Designing an antibody against a copper ion-binding protein

The surface covered by this antibody ran from a cysteine-bearing loop and the start of a helix across to a neighbouring acidic strand and loop. It belonged to COP-associated protein, a copper ion-binding protein from Actinomycetota. All structures and outcomes described here were computed, and none was measured in an assay.

The target sequence: MSTTTATVTGMTCGCCVNKVRDKVGALPGVTDVAVDLDSGTVTVDGAPVERQALADAVAAAGFALAD

The starting antibody Fv: VH: EVQLVESGGGLVQPGGSLRLSCAASGFTLSDYRMHWVRQAPGKGLEWVASIRVRLGVISYADSVKGRFTISADTSKNTAYLQMNSLRAEDTAVYYCARQDRGLSSRTGLPTVFLAYWGQGTLVTVSS VL: DIQMTQSPSSLSASVGDRVTITCRASQSVEDWLAWYQQKPGKAPKLLIYSADSLQSGVPSRFSGSRSGTDFTLTISSLQPEDFATYYCQQSFYDPYTFGQGTKVEIK

Structure prediction before any mutation:
Amino acid sequence: MSTTTATVTGMTCGCCVNKVRDKVGALPGVTDVAVDLDSGTVTVDGAPVERQALADAVAAAGFALAD
Amino acid sequence: EVQLVESGGGLVQPGGSLRLSCAASGFTLSDYRMHWVRQAPGKGLEWVASIRVRLGVISYADSVKGRFTISADTSKNTAYLQMNSLRAEDTAVYYCARQDRGLSSRTGLPTVFLAYWGQGTLVTVSS
Amino acid sequence: DIQMTQSPSSLSASVGDRVTITCRASQSVEDWLAWYQQKPGKAPKLLIYSADSLQSGVPSRFSGSRSGTDFTLTISSLQPEDFATYYCQQSFYDPYTFGQGTKVEIK
């Protein structure tokens, strides 16, 4: 069980939060996803997630990881 | 204490330009999404633009896109609205507001809303 | 864009009355709905966020509820300071949109 934290850019509204949560939540081994619109922070609990897999899920939601 | 003070409003001719300022105190501007909301005389509220300052995420209403530019100067803790190509329909009181988040008491899930507002600054676009 | 339709556009009521204002979204905005109060010459003031959560410092006579795309602001017993214009606002879709407002006047 681990926690991964990353910053997502481009989110403006509740719809954006849901898209990111859905795409990131579909990654293998993920048990929980928290998305904070104000900070842009995505927190992912569960099996360790490779950064590229996270980046791809966020891109599929229509946004981008910072750094 | 959170305060927002708008300034820079005034009378301007159609096609003119004006820059509004929103001086923030009691919080760090770069931690928040800031909004401009306007209200034409005797009318309702209309959202204009927002900036998530640290992240650089910007959004505009279609009615102002291409004419208005929202920005921030974190060293002055101030947000700005540059208004170009002004039209009579841009006449309004312009408010700045800070976006906050809060958890639903029913679901525990967060949403966002405009918790703090300035007093507004009047922009009049008239020949 | 999401249309937020408030009803009624205005109403007259007496001190002590129960007042109900509704706001209908043109499609689901989930719970991303806030209510604001505005008095003449003043900035709006947040009353309710997340459809039904009371902002700190707002009297408990104010409450909000949601049924699907229909949202309700209720003032259980109207006070003299409650005569104002009320706005709903959604933050689920970009751009954020307000209802057209409901003016509550003294009868």
């Amino acid at each position: 069980m681990s926690t991964t934290t990353a910053t997502v850019t481009g989110m403006t509204c509740g719809c954006c939060v849901n898209k990111v949560r859905d795409k990131v939540g579909a990654l293998p081994g993920v048990t929980d996803v928290a998305v904070d619109l104000d900070s842009g922070t995505v927190t992912v609990d569960g099996a360790p997630v490779e950064r590229q897999a996270l980046a791809d899920a966020v891109a599929a939601a229509g946004f981008a990881l910072a750094d | 204490e959170v305060q927002l003070v708008e300034s820079g409003g005034g009378l301007v001719q159609p096609g003119g330009s004006l820059r509004l300022s929103c001086a923030a105190s009691g919080f760090t501007l770069s931690d928040y999404r800031m909004h401009w909301v306007r209200q034409a005389p005797g009318k309702g509220l209309e959202w204009v633009a927002s900036i998530r300052v640290r992240l650089g995420v910007i959004s505009y209403a279609d009615s102002v896109k291409g004419r208005f530019t929202i920005s921030a100067d974190t060293s002055k803790n101030t947000a700005y609205l540059q208004m170009n190509s002004l039209r009579a329909e841009d006449t309004a009181v312009y408010y700045c507001a800070r976006q906050d988040r809060g958890l639903s008491s029913r679901t525990g899930l967060p949403t966002v809303f405009l918790a703090y507002w300035g007093q507004g600054t009047l922009v009049t676009v008239s020949s | 864009d999401i249309q937020m339709t408030q009803s009624p556009s205005s109403l007259s009521a007496s001190v002590g009355d129960r007042v109900t204002i509704t706001c209908r979204a043109s499609q689901s905005v989930e719970d991303w709905l806030a209510w604001y109060q505005q008095k003449p010459g003043k900035a709006p003031k947040l009353l309710i966020y997340s459809a039904d959560s009371l902002q700190s410092g707002v009297p408990s006579r104010f409450s909000g509820s949601r049924s699907g795309t229909d949202f309700t602001l209720t003032i259980s017993s109207l006070q003299p300071e409650d005569f104002a214009t009320y706005y709903c606002q959604q933050s689920f879709y970009d751009p954020y949109t307000f209802g057209q407002g409901t003016k509550v006047e003294i009868k």

H: and L: mark the antibody's heavy and light chains, and target residues carry no prefix. Numbering is sequential along each chain. Each round was compared with the parent sequence, the best design up to that point.

1. We began with L:F92W in CDR-L3. The phenylalanine lay against Gly14, Cys15 and Asn18, and its backbone hydrogen-bonded to those of Gly14 and Cys15. The substitution was predicted to be harmless but no gain, and the parent stayed. Tryptophan kept these contacts, and L:Asp94 gained one with Cys13, but L:Glu30 lost its hydrogen bond to Asn18. The changes may have cancelled out.

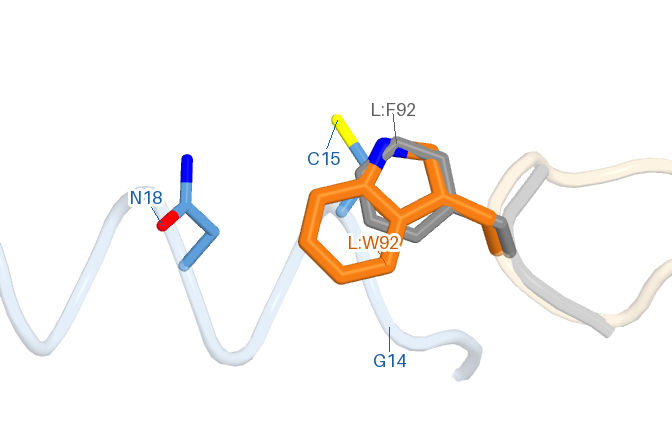
L:F92W beside Gly14, Cys15 and Asn18, with the old side chain gray, the new one orange and target residues blue. In every panel, a dashed line is a polar contact in that particular model; the text counts only contacts that most of the models share.

2. Next came H:L55I together with L:F92L. H:Leu55, in CDR-H2, only grazed Thr7, Val8 and Asp38 through Gly40, while L:Phe92 covered the start of the helix. The pair was predicted to impair binding and was dropped. The complex could not be modelled reliably. Losing the aromatic ring was a plausible cause, but either substitution could have been responsible.

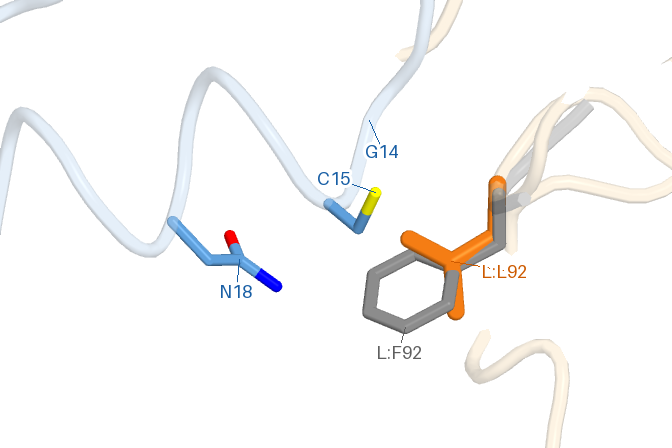
L:F92L with Gly14, Cys15 and Asn18.

3. H:R33V replaced a CDR-H1 arginine that hydrogen-bonded to the Met11 backbone and rested against Thr12. The calculation disfavored it, and arginine stayed. No dependable arrangement emerged, probably because the short valine side chain could neither reach the loop nor donate a hydrogen bond.

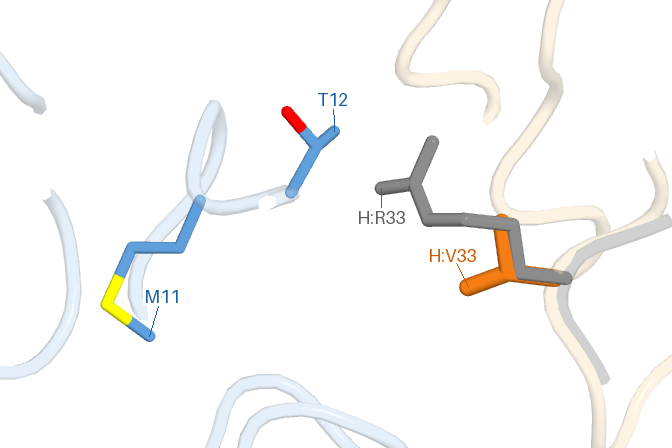
H:R33V with Met11 and Thr12.

4. H:D31N neutralized a CDR-H1 aspartate that had no consistent contact with the target. This was predicted to be neutral, so the parent was retained. Asparagine found no partner either, suggesting that the charge here mattered little.

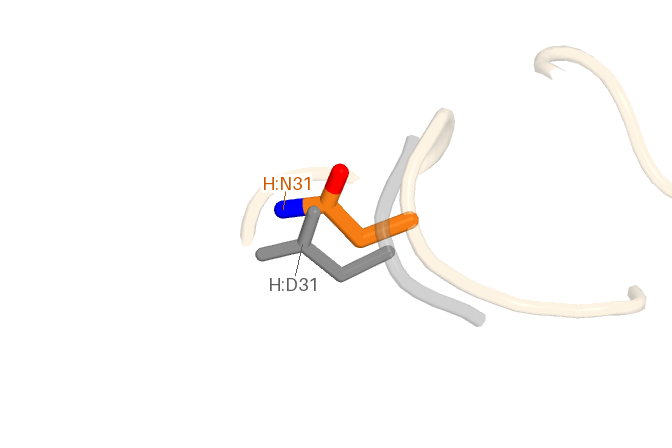
H:D31N, with no target residue close enough to draw.

5. In CDR-L1, L:E30W replaced the glutamate that hydrogen-bonded to Asn18. It was expected to hurt greatly and was discarded. The antibody's position on the target became uncertain. Tryptophan could not accept that bond, and its bulk may also have crowded the helix.

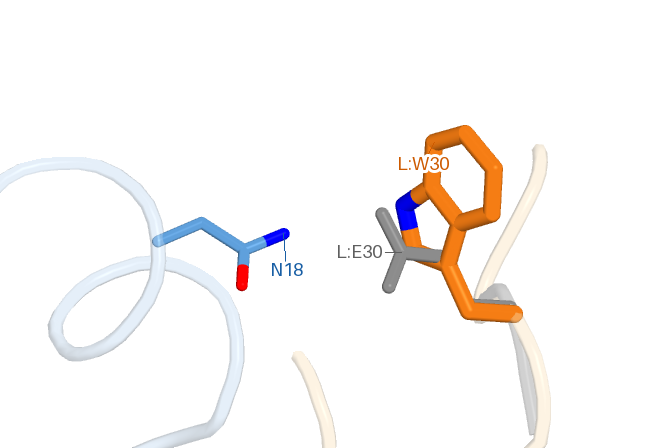
L:E30W laid onto the earlier design's pose, with Asn18.

6. This round combined H:R52H and H:R101K. H:Arg52, in CDR-H2, lay against Asp38 and hydrogen-bonded to its backbone, while H:Arg101, in CDR-H3, formed a salt bridge with Asp36. Together they were predicted to improve binding, and both entered the parent sequence. Histidine kept the backbone bond, though not the packing. Lysine kept the salt bridge and settled against Asp36 and Asp38, while L:Asp94 lost a hydrogen bond to Thr12. Smaller side chains may have fitted the acidic patch better, but neither could be credited alone.

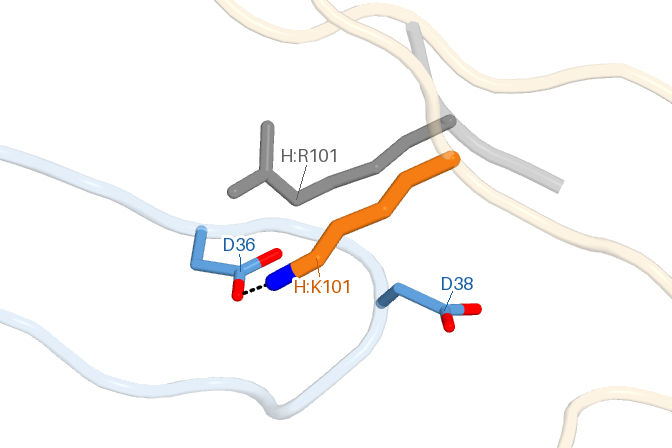
H:R101K with Asp36 and Asp38.

7. H:Y32F was then paired with L:Y96E. The CDR-H1 tyrosine had no regular partner, whereas the CDR-L3 tyrosine hydrogen-bonded to the Thr12 backbone and touched Cys13. The combination was predicted to be very harmful, and neither was kept. No trustworthy complex was obtained. Trading a contacting ring for a negative charge at L:96 seemed the likelier cause, although it was not isolated.

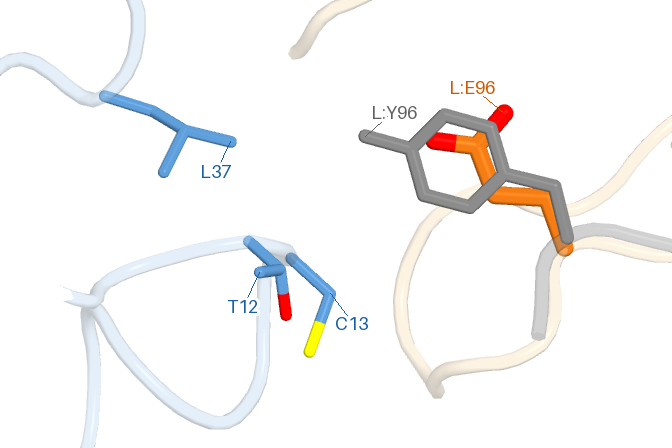
L:Y96E with Thr12, Cys13 and Leu37.

8. L:E30D and L:Y93R shortened the glutamate bonded to Asn18 and replaced a CDR-L3 tyrosine lying against Cys15. They were predicted to diminish binding sharply, and the parent stood. The binding geometry was left unresolved. Aspartate may have fallen short of Asn18, or arginine may have covered Cys15 poorly, and this round could not separate the two.

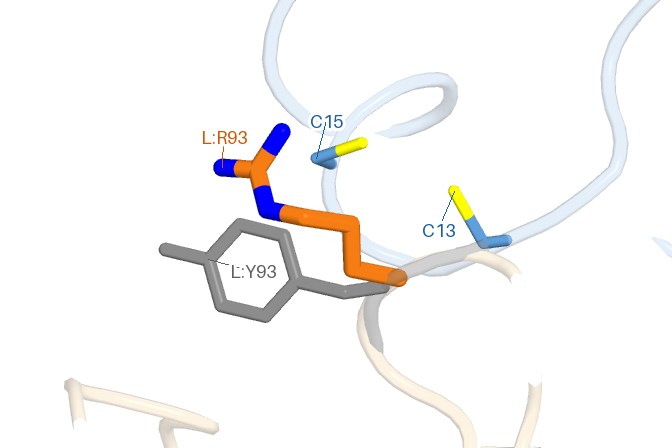
L:Y93R with Cys13 and Cys15.

9. H:D100G removed a CDR-H3 aspartate that only skimmed Asp38. It was predicted to boost binding greatly and was carried forward. Glycine hardly met Asp38 either, but H:Leu109 now lay against Asp36, and H:Pro110 against Asp36 and Asp38. Meanwhile H:Lys101 lost its packing and salt bridge with Asp36, and H:Gln99 its hydrogen bond to Asp38. Removing a negative charge near an acidic patch probably relieved repulsion, and glycine's flexibility may have let the loop resettle.

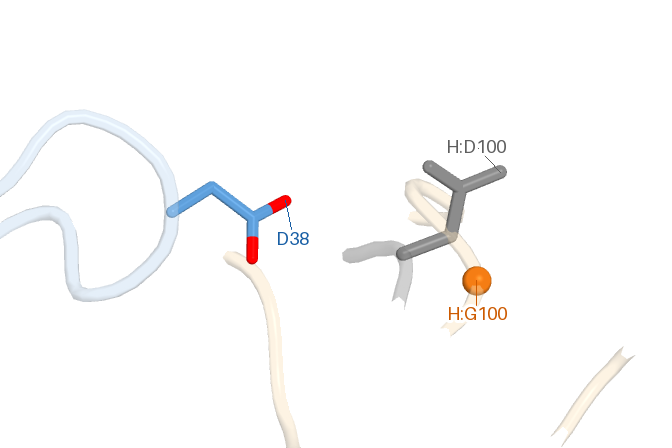
H:D100G with Asp38.

10. L:F92W was tried on this new parent, where the phenylalanine still covered Gly14, Cys15 and Asn18. This time it was disfavored by the calculation and set aside. Tryptophan preserved the local contacts, but L:Glu30 again let go of Asn18, L:Trp32 lost Val17, and H:Lys101 lost Asp38. The larger ring may have disturbed its neighbours at a greater cost in this background.

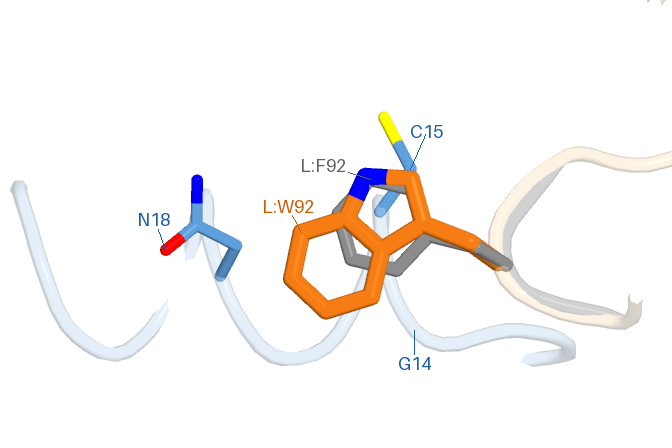
L:F92W with Gly14, Cys15 and Asn18.

11. H:L114F changed a CDR-H3 leucine that made no lasting contact with the target. It was predicted to be helpful and joined the parent sequence. Phenylalanine also stayed clear of the target. H:Gln99 regained its bond to Asp38, while H:Lys101 left Asp38 and L:Asp94 left Cys13. The ring perhaps supported the loop from within, but the contacts did not clearly explain the gain.

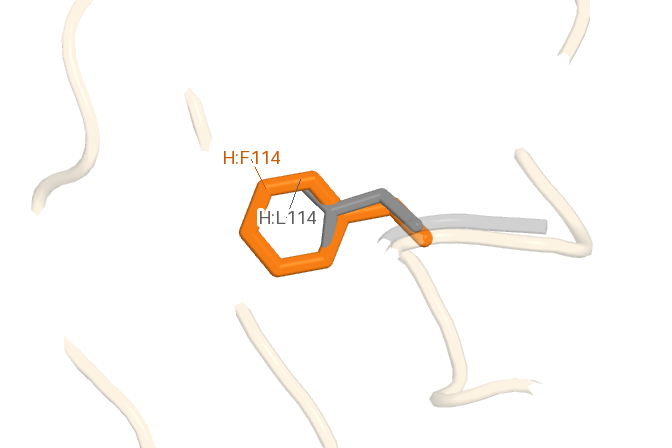
H:L114F, with no target residue near enough to show.

12. L:F92T put a small polar residue in place of the ring over Gly14, Cys15 and Asn18. The calculation strongly disfavored it, so phenylalanine remained. The model gave no reliable placement. Threonine could in principle make the same backbone bonds, which suggested that the ring's broad surface was needed too.

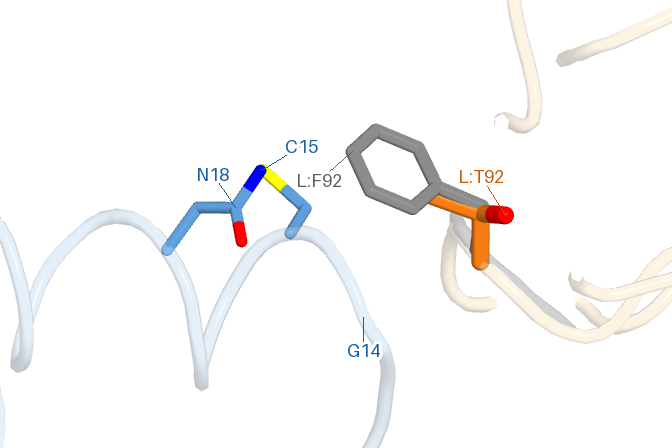
L:F92T laid onto the earlier design's pose, with Gly14, Cys15 and Asn18.

13. H:P110R replaced the CDR-H3 proline resting against Asp36 and Asp38. It was expected to hurt and was not adopted. Arginine touched Asp38 and formed a salt bridge with Asp36, and H:Lys101 formed one with Asp38. However, H:Gln99 lost its bond to Asp38, and H:Leu109 came away from Val35 and Asp36. The new charge pairs apparently did not make up for the loop shape that proline had maintained.

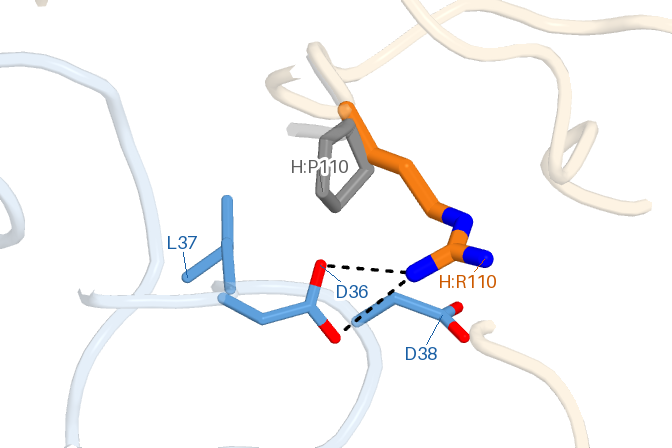
H:P110R with Asp36, Leu37 and Asp38.

14. L:Y93R was now made alone, replacing the tyrosine against Cys15. It was predicted to impair binding severely and was rejected. Again the complex could not be placed with confidence. A flexible, charged side chain was probably a poor cover for cysteine. This substitution could thus have accounted for round 8, leaving the effect of L:E30D unknown.

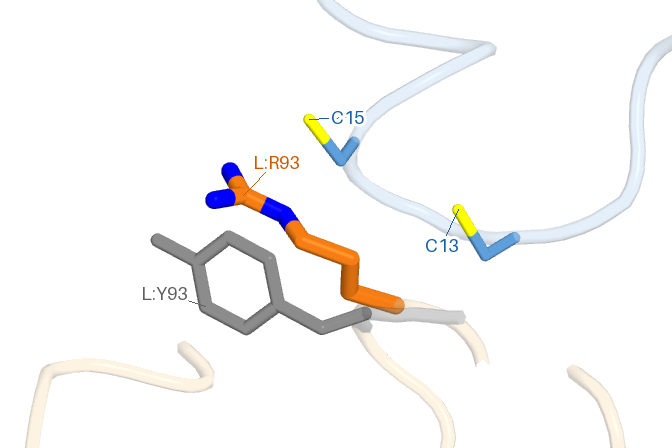
L:Y93R laid onto the earlier design's pose, with Cys13 and Cys15.

15. H:P110N exchanged the proline over Asp36 and Asp38 for a neutral amide. This was predicted to be harmful, and proline stayed. Asparagine touched only Asp38. As with arginine, H:Lys101 gained a salt bridge to Asp38 while H:Gln99 and H:Leu109 lost their contacts. The shared pattern pointed to the loss of proline's rigidity as the likely cause.

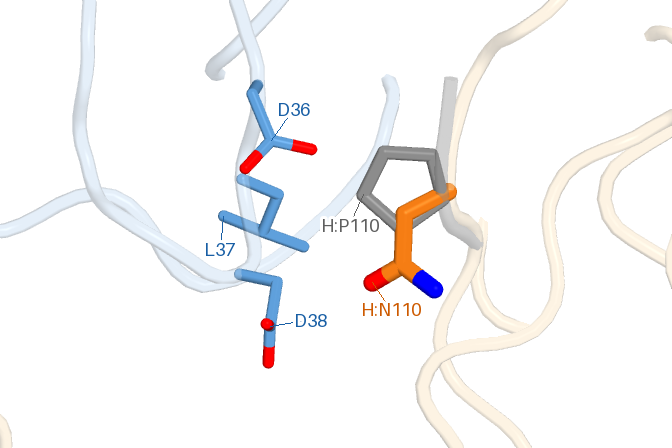
H:P110N with Asp36, Leu37 and Asp38.

16. L:D94H replaced a CDR-L3 aspartate that, in this parent, once more hydrogen-bonded to Thr12. It was predicted to diminish binding greatly and was discarded. Histidine only brushed Thr12 and Cys13. A compact acceptor seemed to suit this spot, although round 6 had lost the same bond and still gained, so histidine's bulk may also have mattered.

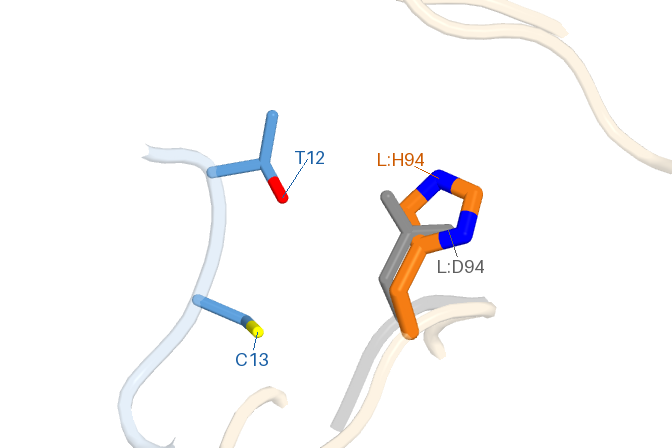
L:D94H with Thr12 and Cys13.

17. L:F92W returned on the parent carrying H:Phe114, with L:Phe92 still against Gly14, Cys15 and Asn18. It was predicted to impair binding, and the parent stood. Tryptophan held those contacts and L:Asp94 gained Cys13, but the bond from L:Glu30 to Asn18 was lost. That loss accompanied tryptophan in every background, suggesting crowding near Asn18 that only the starting design had absorbed without a net cost.

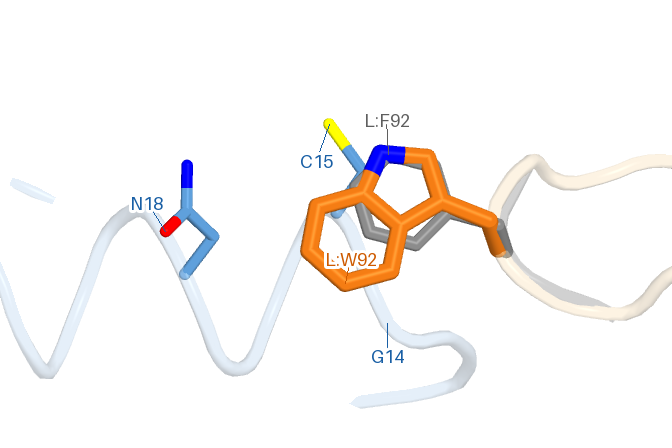
L:F92W with Gly14, Cys15 and Asn18.

The best design was the one from round 11, carrying H:R52H, H:D100G, H:R101K and H:L114F. It was predicted to bind far better than the start, with a confidently modelled interface.

Its sequence: VH: EVQLVESGGGLVQPGGSLRLSCAASGFTLSDYRMHWVRQAPGKGLEWVASIHVRLGVISYADSVKGRFTISADTSKNTAYLQMNSLRAEDTAVYYCARQGKGLSSRTGLPTVFFAYWGQGTLVTVSS VL: DIQMTQSPSSLSASVGDRVTITCRASQSVEDWLAWYQQKPGKAPKLLIYSADSLQSGVPSRFSGSRSGTDFTLTISSLQPEDFATYYCQQSFYDPYTFGQGTKVEIK

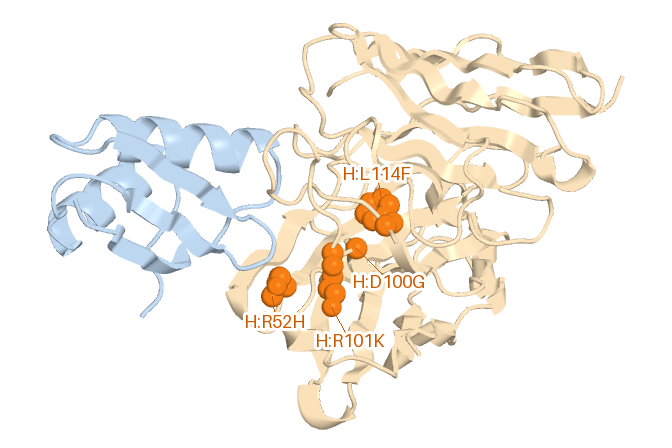
The final complex, with the target pale blue, the antibody pale orange and the side chains that differ from the start as orange spheres.

So what did this target want? Along the cysteine loop and helix, the predictions favored keeping the starting residues. They favored aromatic rings at L:92 and L:93, with phenylalanine the best size tried at L:92, and hydrogen-bond acceptors at L:30 for Asn18 and L:94 for Thr12. H:Arg33 supplied a long donor to the Met11 backbone. L:Tyr96, L:Ser91 and L:Trp32 also carried this side of the interface, though none was changed alone.

At the acidic patch around Asp36 and Asp38, the predictions favored a well-shaped CDR-H3 over added salt bridges. That meant glycine in place of an acid at H:100, proline at H:110 and phenylalanine at H:114, with H:Leu109 lying against the strand and H:Gln99 bonded to Asp38. They argued against shortening H:Arg33 to valine, putting bulky rings at L:30 or L:94, placing arginine over Cys15, or giving up the proline to gain a charge pair.